# A helical minibinder against a DUF6883 domain-containing protein

The target is a DUF6883 domain-containing protein from Pseudomonadota.

Target sequence: MATMPNADFAVVEDGKLLAYILDPSHKDGWPKGLFLAAQGFNVLDVESVRDALLVHGRTNQVSETVQTAFGVKYRVDGPMRAPAGDVQVRTVWQIDTGQTAPRFVTMVPLPRRL

Starting binder sequence: NNISKKRIGLMLIYNLQFAVARGDEKNIEKIFKFLKENPEILKEMIEMDHEEVIKKFGKEAVEKVIKMLKKLLEEVEQ

The two are predicted to dock like this:
Amino acid sequence: MATMPNADFAVVEDGKLLAYILDPSHKDGWPKGLFLAAQGFNVLDVESVRDALLVHGRTNQVSETVQTAFGVKYRVDGPMRAPAGDVQVRTVWQIDTGQTAPRFVTMVPLPRRL
Amino acid sequence: NNISKKRIGLMLIYNLQFAVARGDEKNIEKIFKFLKENPEILKEMIEMDHEEVIKKFGKEAVEKVIKMLKKLLEEVEQ
């Protein structure tokens, strides 16, 4: 499997960080912020979180490609480097139709290996 | 809101536990600056249930951090 297309141009939008993953009022996002804090990320250091997500998307292989009505989603599975050690996560990215740069959609922790 | 304060407080307890364990004074001061500006969150961190954090870091480590937070609250309220 290859890395996602245009990974070097990937972006993590401020809204995904500030109004979703690190937003304590967001029902679906706040558990992801708690997960990151438990891996040693300082949640007040938004740029360290952004950098870790970008590195994860650039350095791990695509595990699944999904065609959607609005573009192509890439599921990227593998270790994310966190301050407390590597942790297995999935990041999801989308290249919108007519665009070239992947944008961050979401992340989820992955279960431990068997 | 109160739910958001509890959620931020829990995240920051993890951050502070890691920073203290590593002797990361820069991150400790960054967190303390935020808590001085947000005393309602500081109070919540002291008063919340610490059972999950204790399971991860141990009772002694968590008690040390809570003592630091109580001292900080005294400074804010003076």

All structures and binding outcomes described here were predicted by computer rather than measured.

## The binder's first helix

The first step was M11->N + F18->I. Binder M11 lay against target W30, G33, L34, A37 and V43, while binder F18 covered target A38, Q39, G40 and A84. Following these substitutions, the complex was predicted to be far less stable, and no reliable pose emerged. A short polar amide probably suited methionine's greasy surroundings poorly, although losing the ring at 18 may also have mattered.

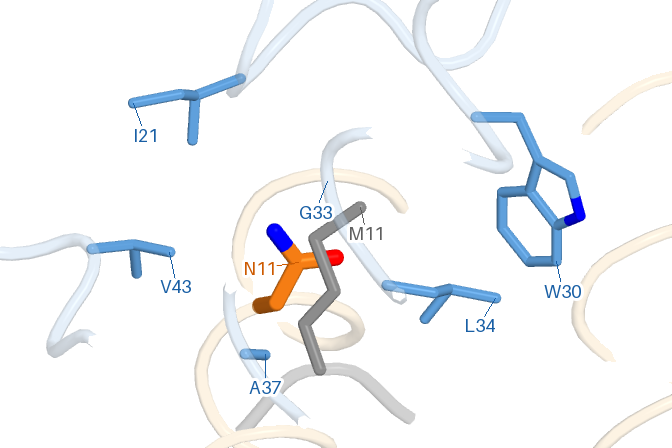
M11->N near target W30, L34, A37 and V43, with the old side chain gray, the new one orange and target residues blue. Throughout, dashed lines are the polar contacts of just the one model drawn; the discussion ignores those that don't recur across predictions.

Step 2 combined R7->M + I8->A + N15->E. Binder R7 and I8 both touched target P24; R7 also hydrogen-bonded to its backbone and leaned on target W30. Binder N15 hydrogen-bonded to the target backbone at F41 and V43. Predicted affinity fell sharply, and the binder could not be placed confidently. Methionine and glutamate cannot donate side-chain hydrogen bonds, and alanine offers less surface, so any of the changes could have contributed.

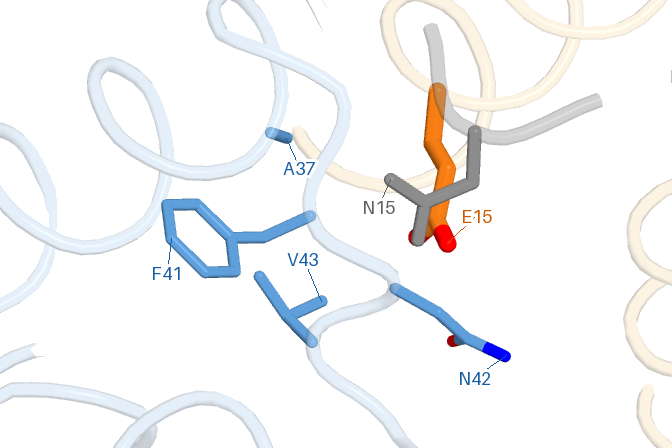
N15->E beside target F41, N42 and V43.

## Around target L44 and P24

Step 3 made F34->I in the binder's second helix, where the phenylalanine rested on target L44. The variant lost predicted affinity and had no trustworthy pose. Since isoleucine is also hydrophobic, the position seemed to need the ring's reach or shape as well as its greasiness.

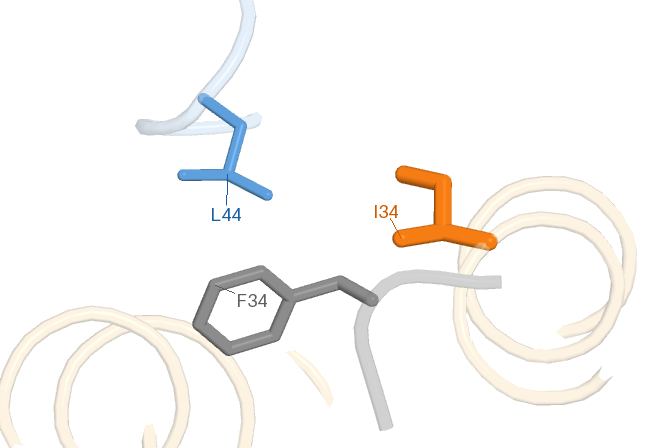
F34->I beside target L44.

Step 4, S4->A, changed a binder serine that touched target P24. With alanine in place, the target was predicted to be engaged about as well as by the parent, which was retained. Alanine kept the contact, suggesting that the hydroxyl added little.

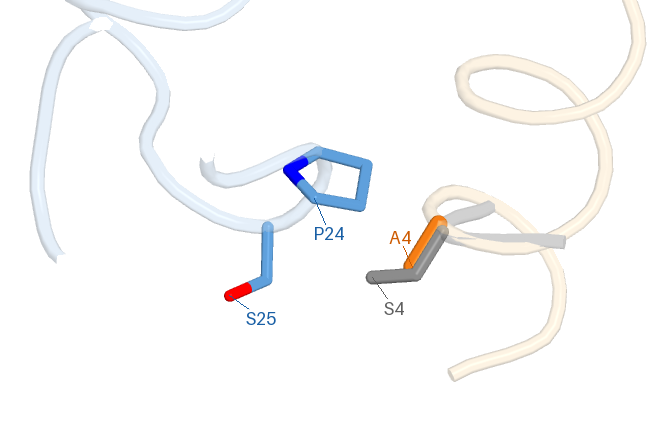
S4->A near target P24 and S25.

Step 5 paired R7->T + F34->L, altering the binder's contacts with target P24 and W30 at one end and L44 at the other. The modelled complex showed severely impaired binding, without a dependable pose. Threonine probably could not match arginine's reach, and leucine again removed the ring at 34, but their effects could not be separated.

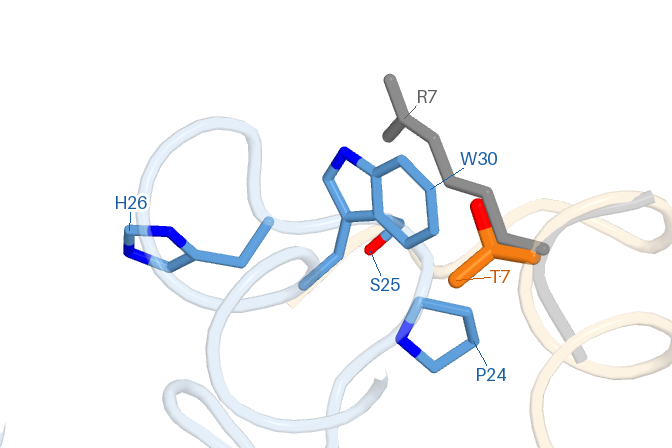
R7->T, overlaid on the parent's pose, near target P24 and W30.

## From the target's W30–A38 helix to its F41–L44 loop

Step 6 was F18->Y + K56->Q. Binder F18 sat on target A38, Q39, G40 and A84, and binder K56 only grazed A38. Predicted target binding was greatly enhanced, and this mutant became the parent. Y18 packed against target A37 and A38, while Q56 made no lasting contact. Nearby contacts rearranged: binder L10 gained target P24 and W30, and binder R7 lost its hydrogen bond to P24. Tyrosine's hydroxyl may suit a site bordered by exposed backbone, but neither substitution was tested alone.

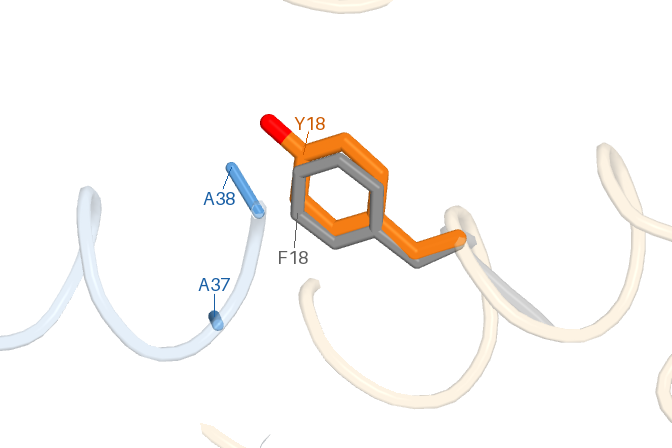
F18->Y beside target A37 and A38, with the old binder overlaid on the new pose.

Step 7 introduced L12->E + Y14->R. In the parent, binder L12 touched target V43 and L44, and binder Y14 touched target W30 and L34. The complex was computed to be much less stable, and its pose was unresolved. Both substitutions put charges against nonpolar surfaces, where shedding water would probably cost more than it returned.

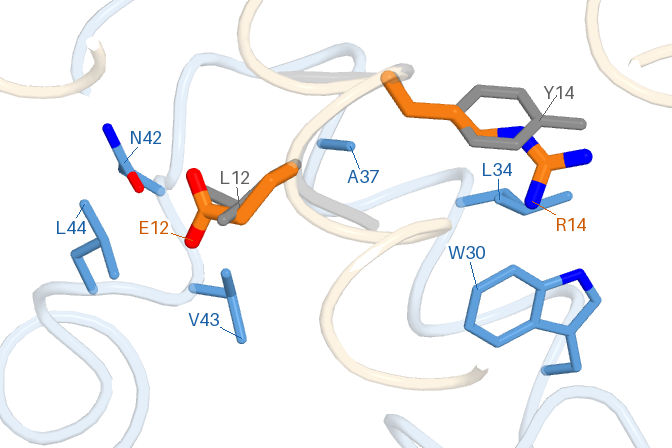
L12->E + Y14->R, overlaid on the parent's pose, near target W30, L34, V43 and L44.

Step 8 tried M11->E + R22->L. Binder M11 nestled among target L22, W30, G33 and V43, and binder R22 hydrogen-bonded to the backbone of target A38. Predicted affinity was greatly reduced, with no convincing placement of the binder. Burying a carboxylate at 11 was a likely penalty, though leucine also gave up the hydrogen bond at 22.

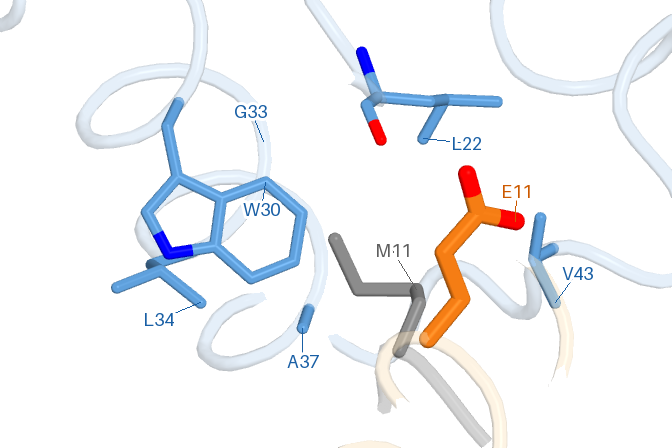
M11->E, overlaid on the parent's pose, among target L22, W30, G33 and V43.

Step 9 made only N15->S. The binder's asparagine hydrogen-bonded to the backbone of target F41 and V43 and packed against N42. The variant gained predicted affinity and became the parent. Serine kept both hydrogen bonds without the N42 packing. Binder R7 also recovered its bond to target P24, while binder L10 left P24 and W30. A smaller hydrogen-bonding group may have let the helix sit more comfortably against the loop.

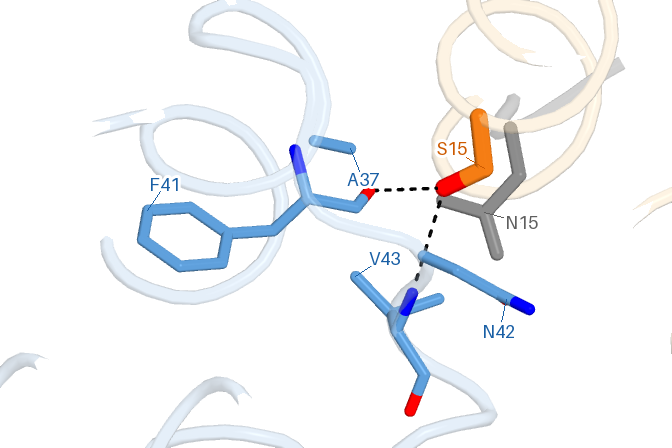
N15->S beside target F41, N42 and V43.

Step 10 combined L12->F + N27->Q. Binder L12 contacted target V43 and L44, and binder N27 packed against and hydrogen-bonded to target N42. With this pair in place, the target was predicted to be engaged far worse than by the parent. Both new residues kept those contacts, but binder S4 lost target P24 and binder I31 lost target L44. The larger side chains may have crowded the interface, although the contacts did not fully explain so large a drop.

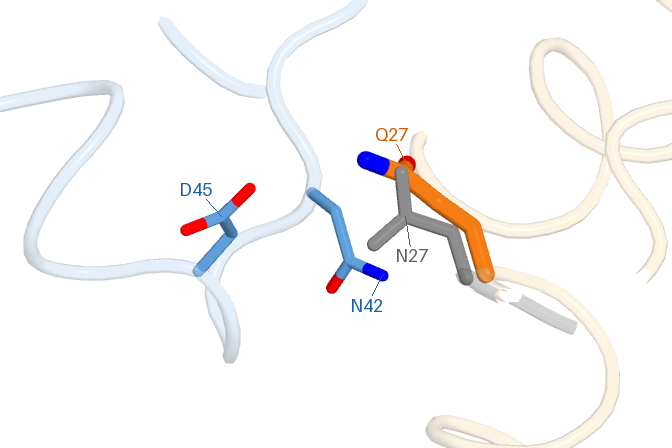
N27->Q near target N42 and D45.

Step 11, Y14->F, removed the hydroxyl from a binder ring lying on target L34, A37 and A38. The modelled complex showed essentially unchanged binding, so the parent stayed. Phenylalanine touched the same residues, implying that the ring did the useful work.

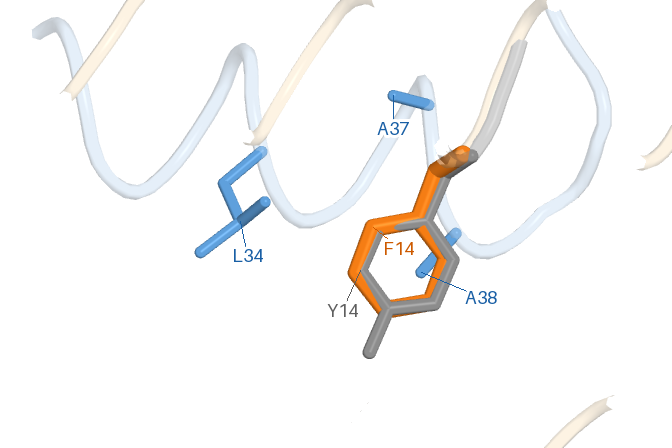
Y14->F against target L34, A37 and A38.

Step 12 was L10->Y + L12->F + K30->L. Binder L10 touched target L34, binder L12 touched target V43 and L44, and binder K30 formed a salt bridge with target D45. Predicted binding of the mutant was strongly diminished. Y10 hardly reached L34, F12 kept leucine's partners, and L30 traded the salt bridge for packing on L44. The binder's S4 and I31 lost their contacts just as in step 10, which cast suspicion on the shared F12 without isolating it.

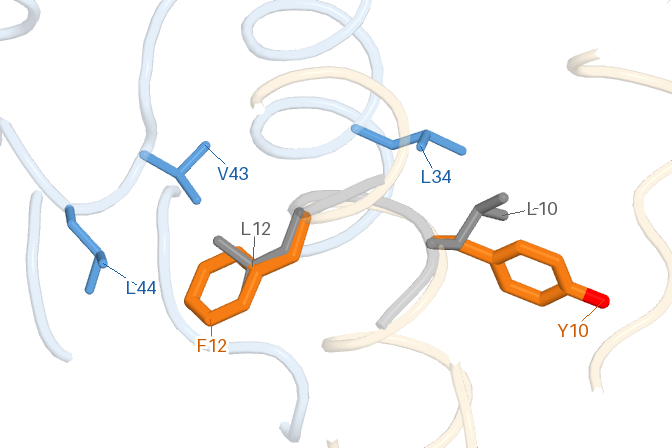
L10->Y + L12->F near target L34, V43 and L44.

Step 13 paired M11->K + R22->V. Binder M11 packed against target G33, L34 and V43, whereas binder R22 now only brushed target G40 and P83. The complex was predicted to be far less stable. K11 kept the packing and added a hydrogen bond to the backbone of target I21, V22 made no persistent contact, and binder Y18 lost target A38. The new bond may not have repaid the cost of burying lysine's charge.

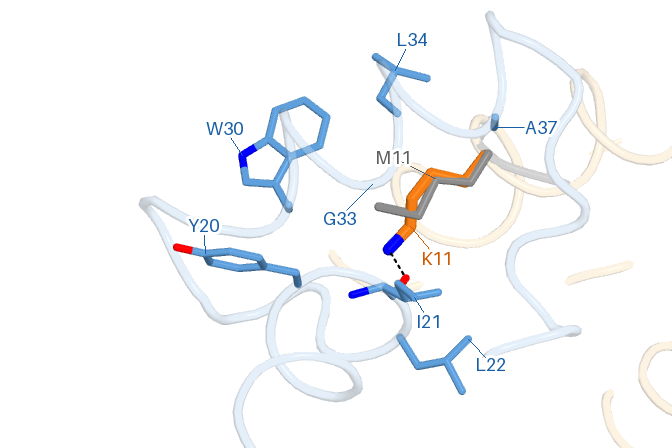
M11->K among target I21, G33 and L34.

## The rim of the interface

Step 14 brought together S4->A + K5->I + N27->S. Binder S4 touched target P24, binder K5 had no regular partner, and binder N27 hydrogen-bonded to target N42. Predicted affinity improved, and the parent took on all three substitutions. A4 still touched P24, I5 stayed off the target, and S27 packed on N42 without the hydrogen bond. Binder R22 and K30 gained hydrogen bonds to the target backbone at G40 and L44, respectively. Since S4->A had been neutral earlier, the other substitutions were likelier causes; perhaps the smaller S27 let the loop approach more closely.

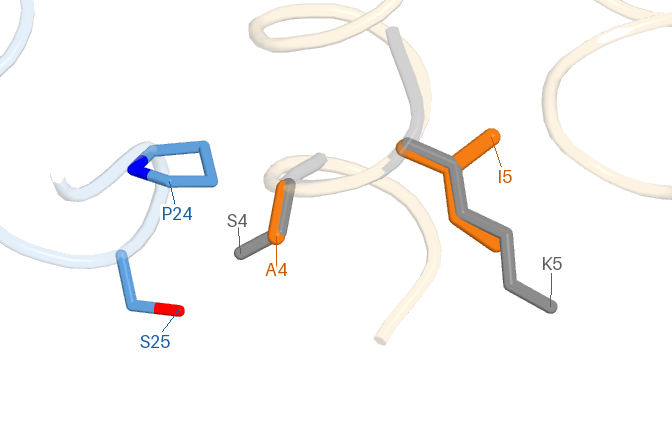
S4->A + K5->I near target P24 and S25.

Step 15 tried Y14->F + R22->K. Binder Y14 lay on target L34, A37 and A38, and binder R22 held its new bond to target G40. The variant roughly kept its predicted affinity but did not replace the parent. F14 preserved the packing, K22 merely skimmed target P83, and binder S27 lost target N42. The G40 bond therefore seemed dispensable.

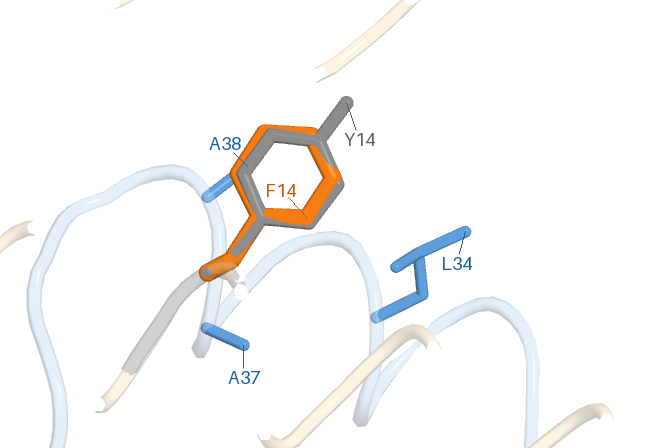
Y14->F beside target L34, A37 and A38.

Step 16 made K30->R + F34->L. Both original binder residues packed on target L44, and K30 also hydrogen-bonded to its backbone. The target was predicted to be engaged much worse than by the parent, and no credible pose remained. Although both substitutions look conservative, the result fitted the earlier losses on removing the ring at 34; the bulkier arginine may have added to it.

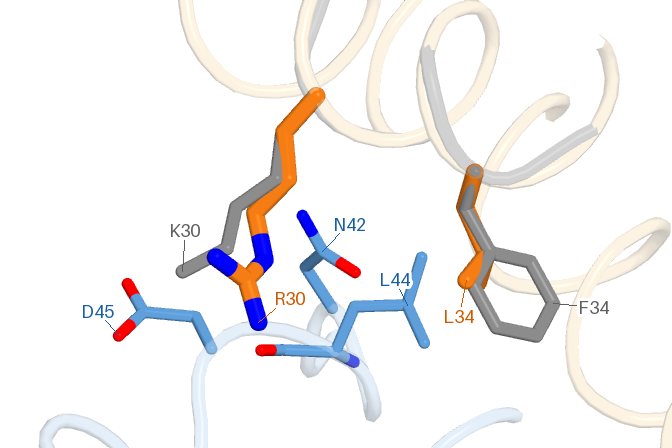
K30->R + F34->L, overlaid on the parent's pose, near target N42, L44 and D45.

Step 17, N1->S + F32->Y, changed binder residues that had no consistent target contact. The modelled complex showed about the same binding, and the parent was kept. Neither new residue engaged the target, which probably explained the indifference.

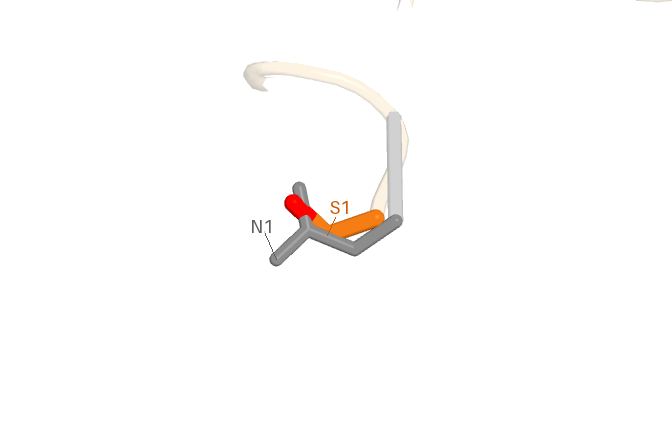
N1->S, with no target residue close enough to be drawn.

## Along the first helix's binding face

Step 18 combined L12->P + Y14->R + Y18->F. Binder L12 touched target L44, and binder Y14 covered target L34, A37 and A38. Binder Y18 packed on target A38, G40 and A84 and hydrogen-bonded to the A38 backbone. Predicted binding was drastically diminished, leaving the pose uncertain. Each change had a plausible cost: proline disrupts helices, arginine brought charge to a nonpolar patch, and phenylalanine lacks the hydrogen-bonding hydroxyl.

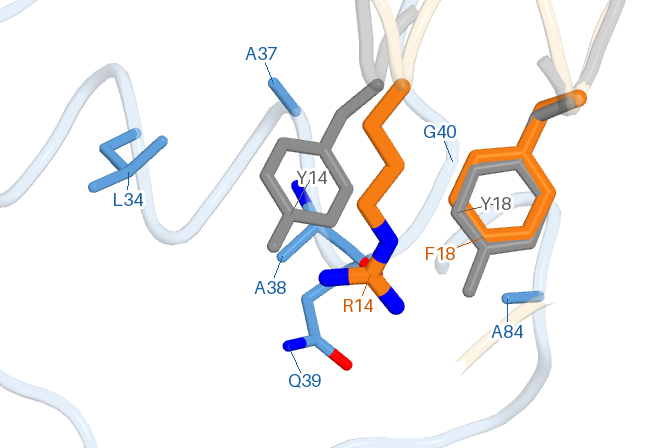
Y14->R + Y18->F, overlaid on the parent's pose, near target L34, A38, G40 and A84.

Step 19 was R7->P + L10->F + L12->G. Binder R7 hydrogen-bonded to target P24 and packed on P24 and W30, while binder L10 and L12 touched target L34 and L44, respectively. The complex was computed to be much less stable. The binder shifted: P7 touched P24 without the hydrogen bond, F10 moved onto P24 and W30, and G12 scarcely met V43 and L44. Binder M11 also lost target L34. Proline and glycine probably weakened the helix while removing useful side chains.

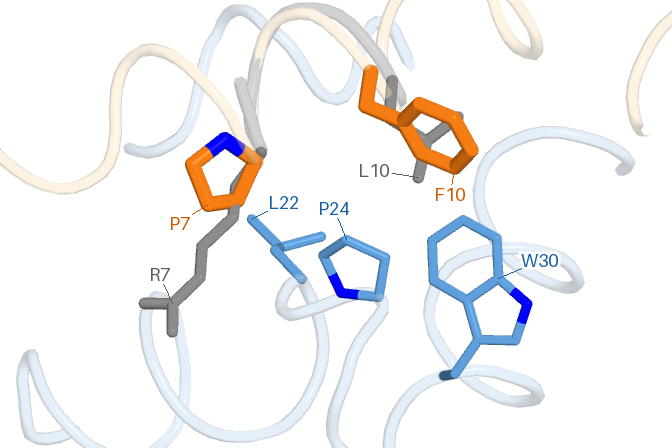
R7->P + L10->F near target P24 and W30, with the old binder overlaid on the new pose.

## What this target wants from a binder

The best design was the parent from step 14, carrying S4->A + K5->I + N15->S + F18->Y + N27->S + K56->Q. It had a confidently modelled interface and was predicted to bind far better than the starting binder.

Final binder sequence: NNIAIKRIGLMLIYSLQYAVARGDEKSIEKIFKFLKENPEILKEMIEMDHEEVIKQFGKEAVEKVIKMLKKLLEEVEQ

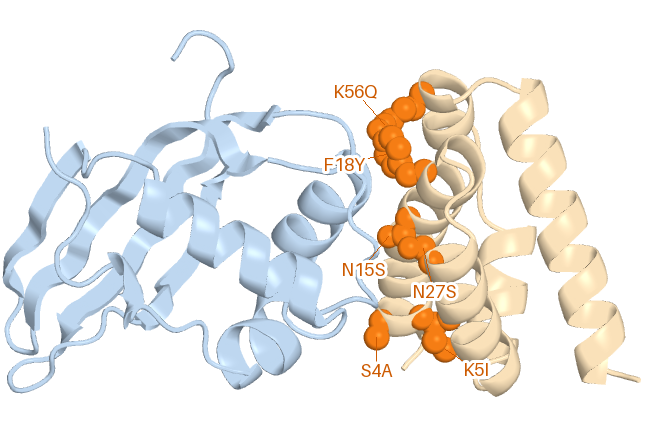
The final complex, with the target pale blue, the binder pale orange and side chains that differ from the start as orange spheres.

The predictions favored an unbroken first helix with a nonpolar center: binder M11 against target L22, G33, L34 and V43, flanked by leucines at 10 and 12, with tyrosine or phenylalanine at 14 over target L34, A37 and A38. On the second helix, they favored phenylalanine at 34, joining binder K30 and I31 around target L44.

Around that center, the favored polar groups met the target's backbone: binder R7 at P24, the small S15 at F41 and V43, and Y18 at A38. Binder position 4 accepted serine or alanine, and 22 accepted arginine or lysine.

The predictions argued against polar or charged replacements at binder position 11, charge at 12 or 14, extra bulk at 12, smaller aliphatic residues at 34, and proline or glycine within the first helix. Most of these preferences came from combined substitutions; the benefit of S15 and the cost of I34 were isolated, making them the firmest lessons.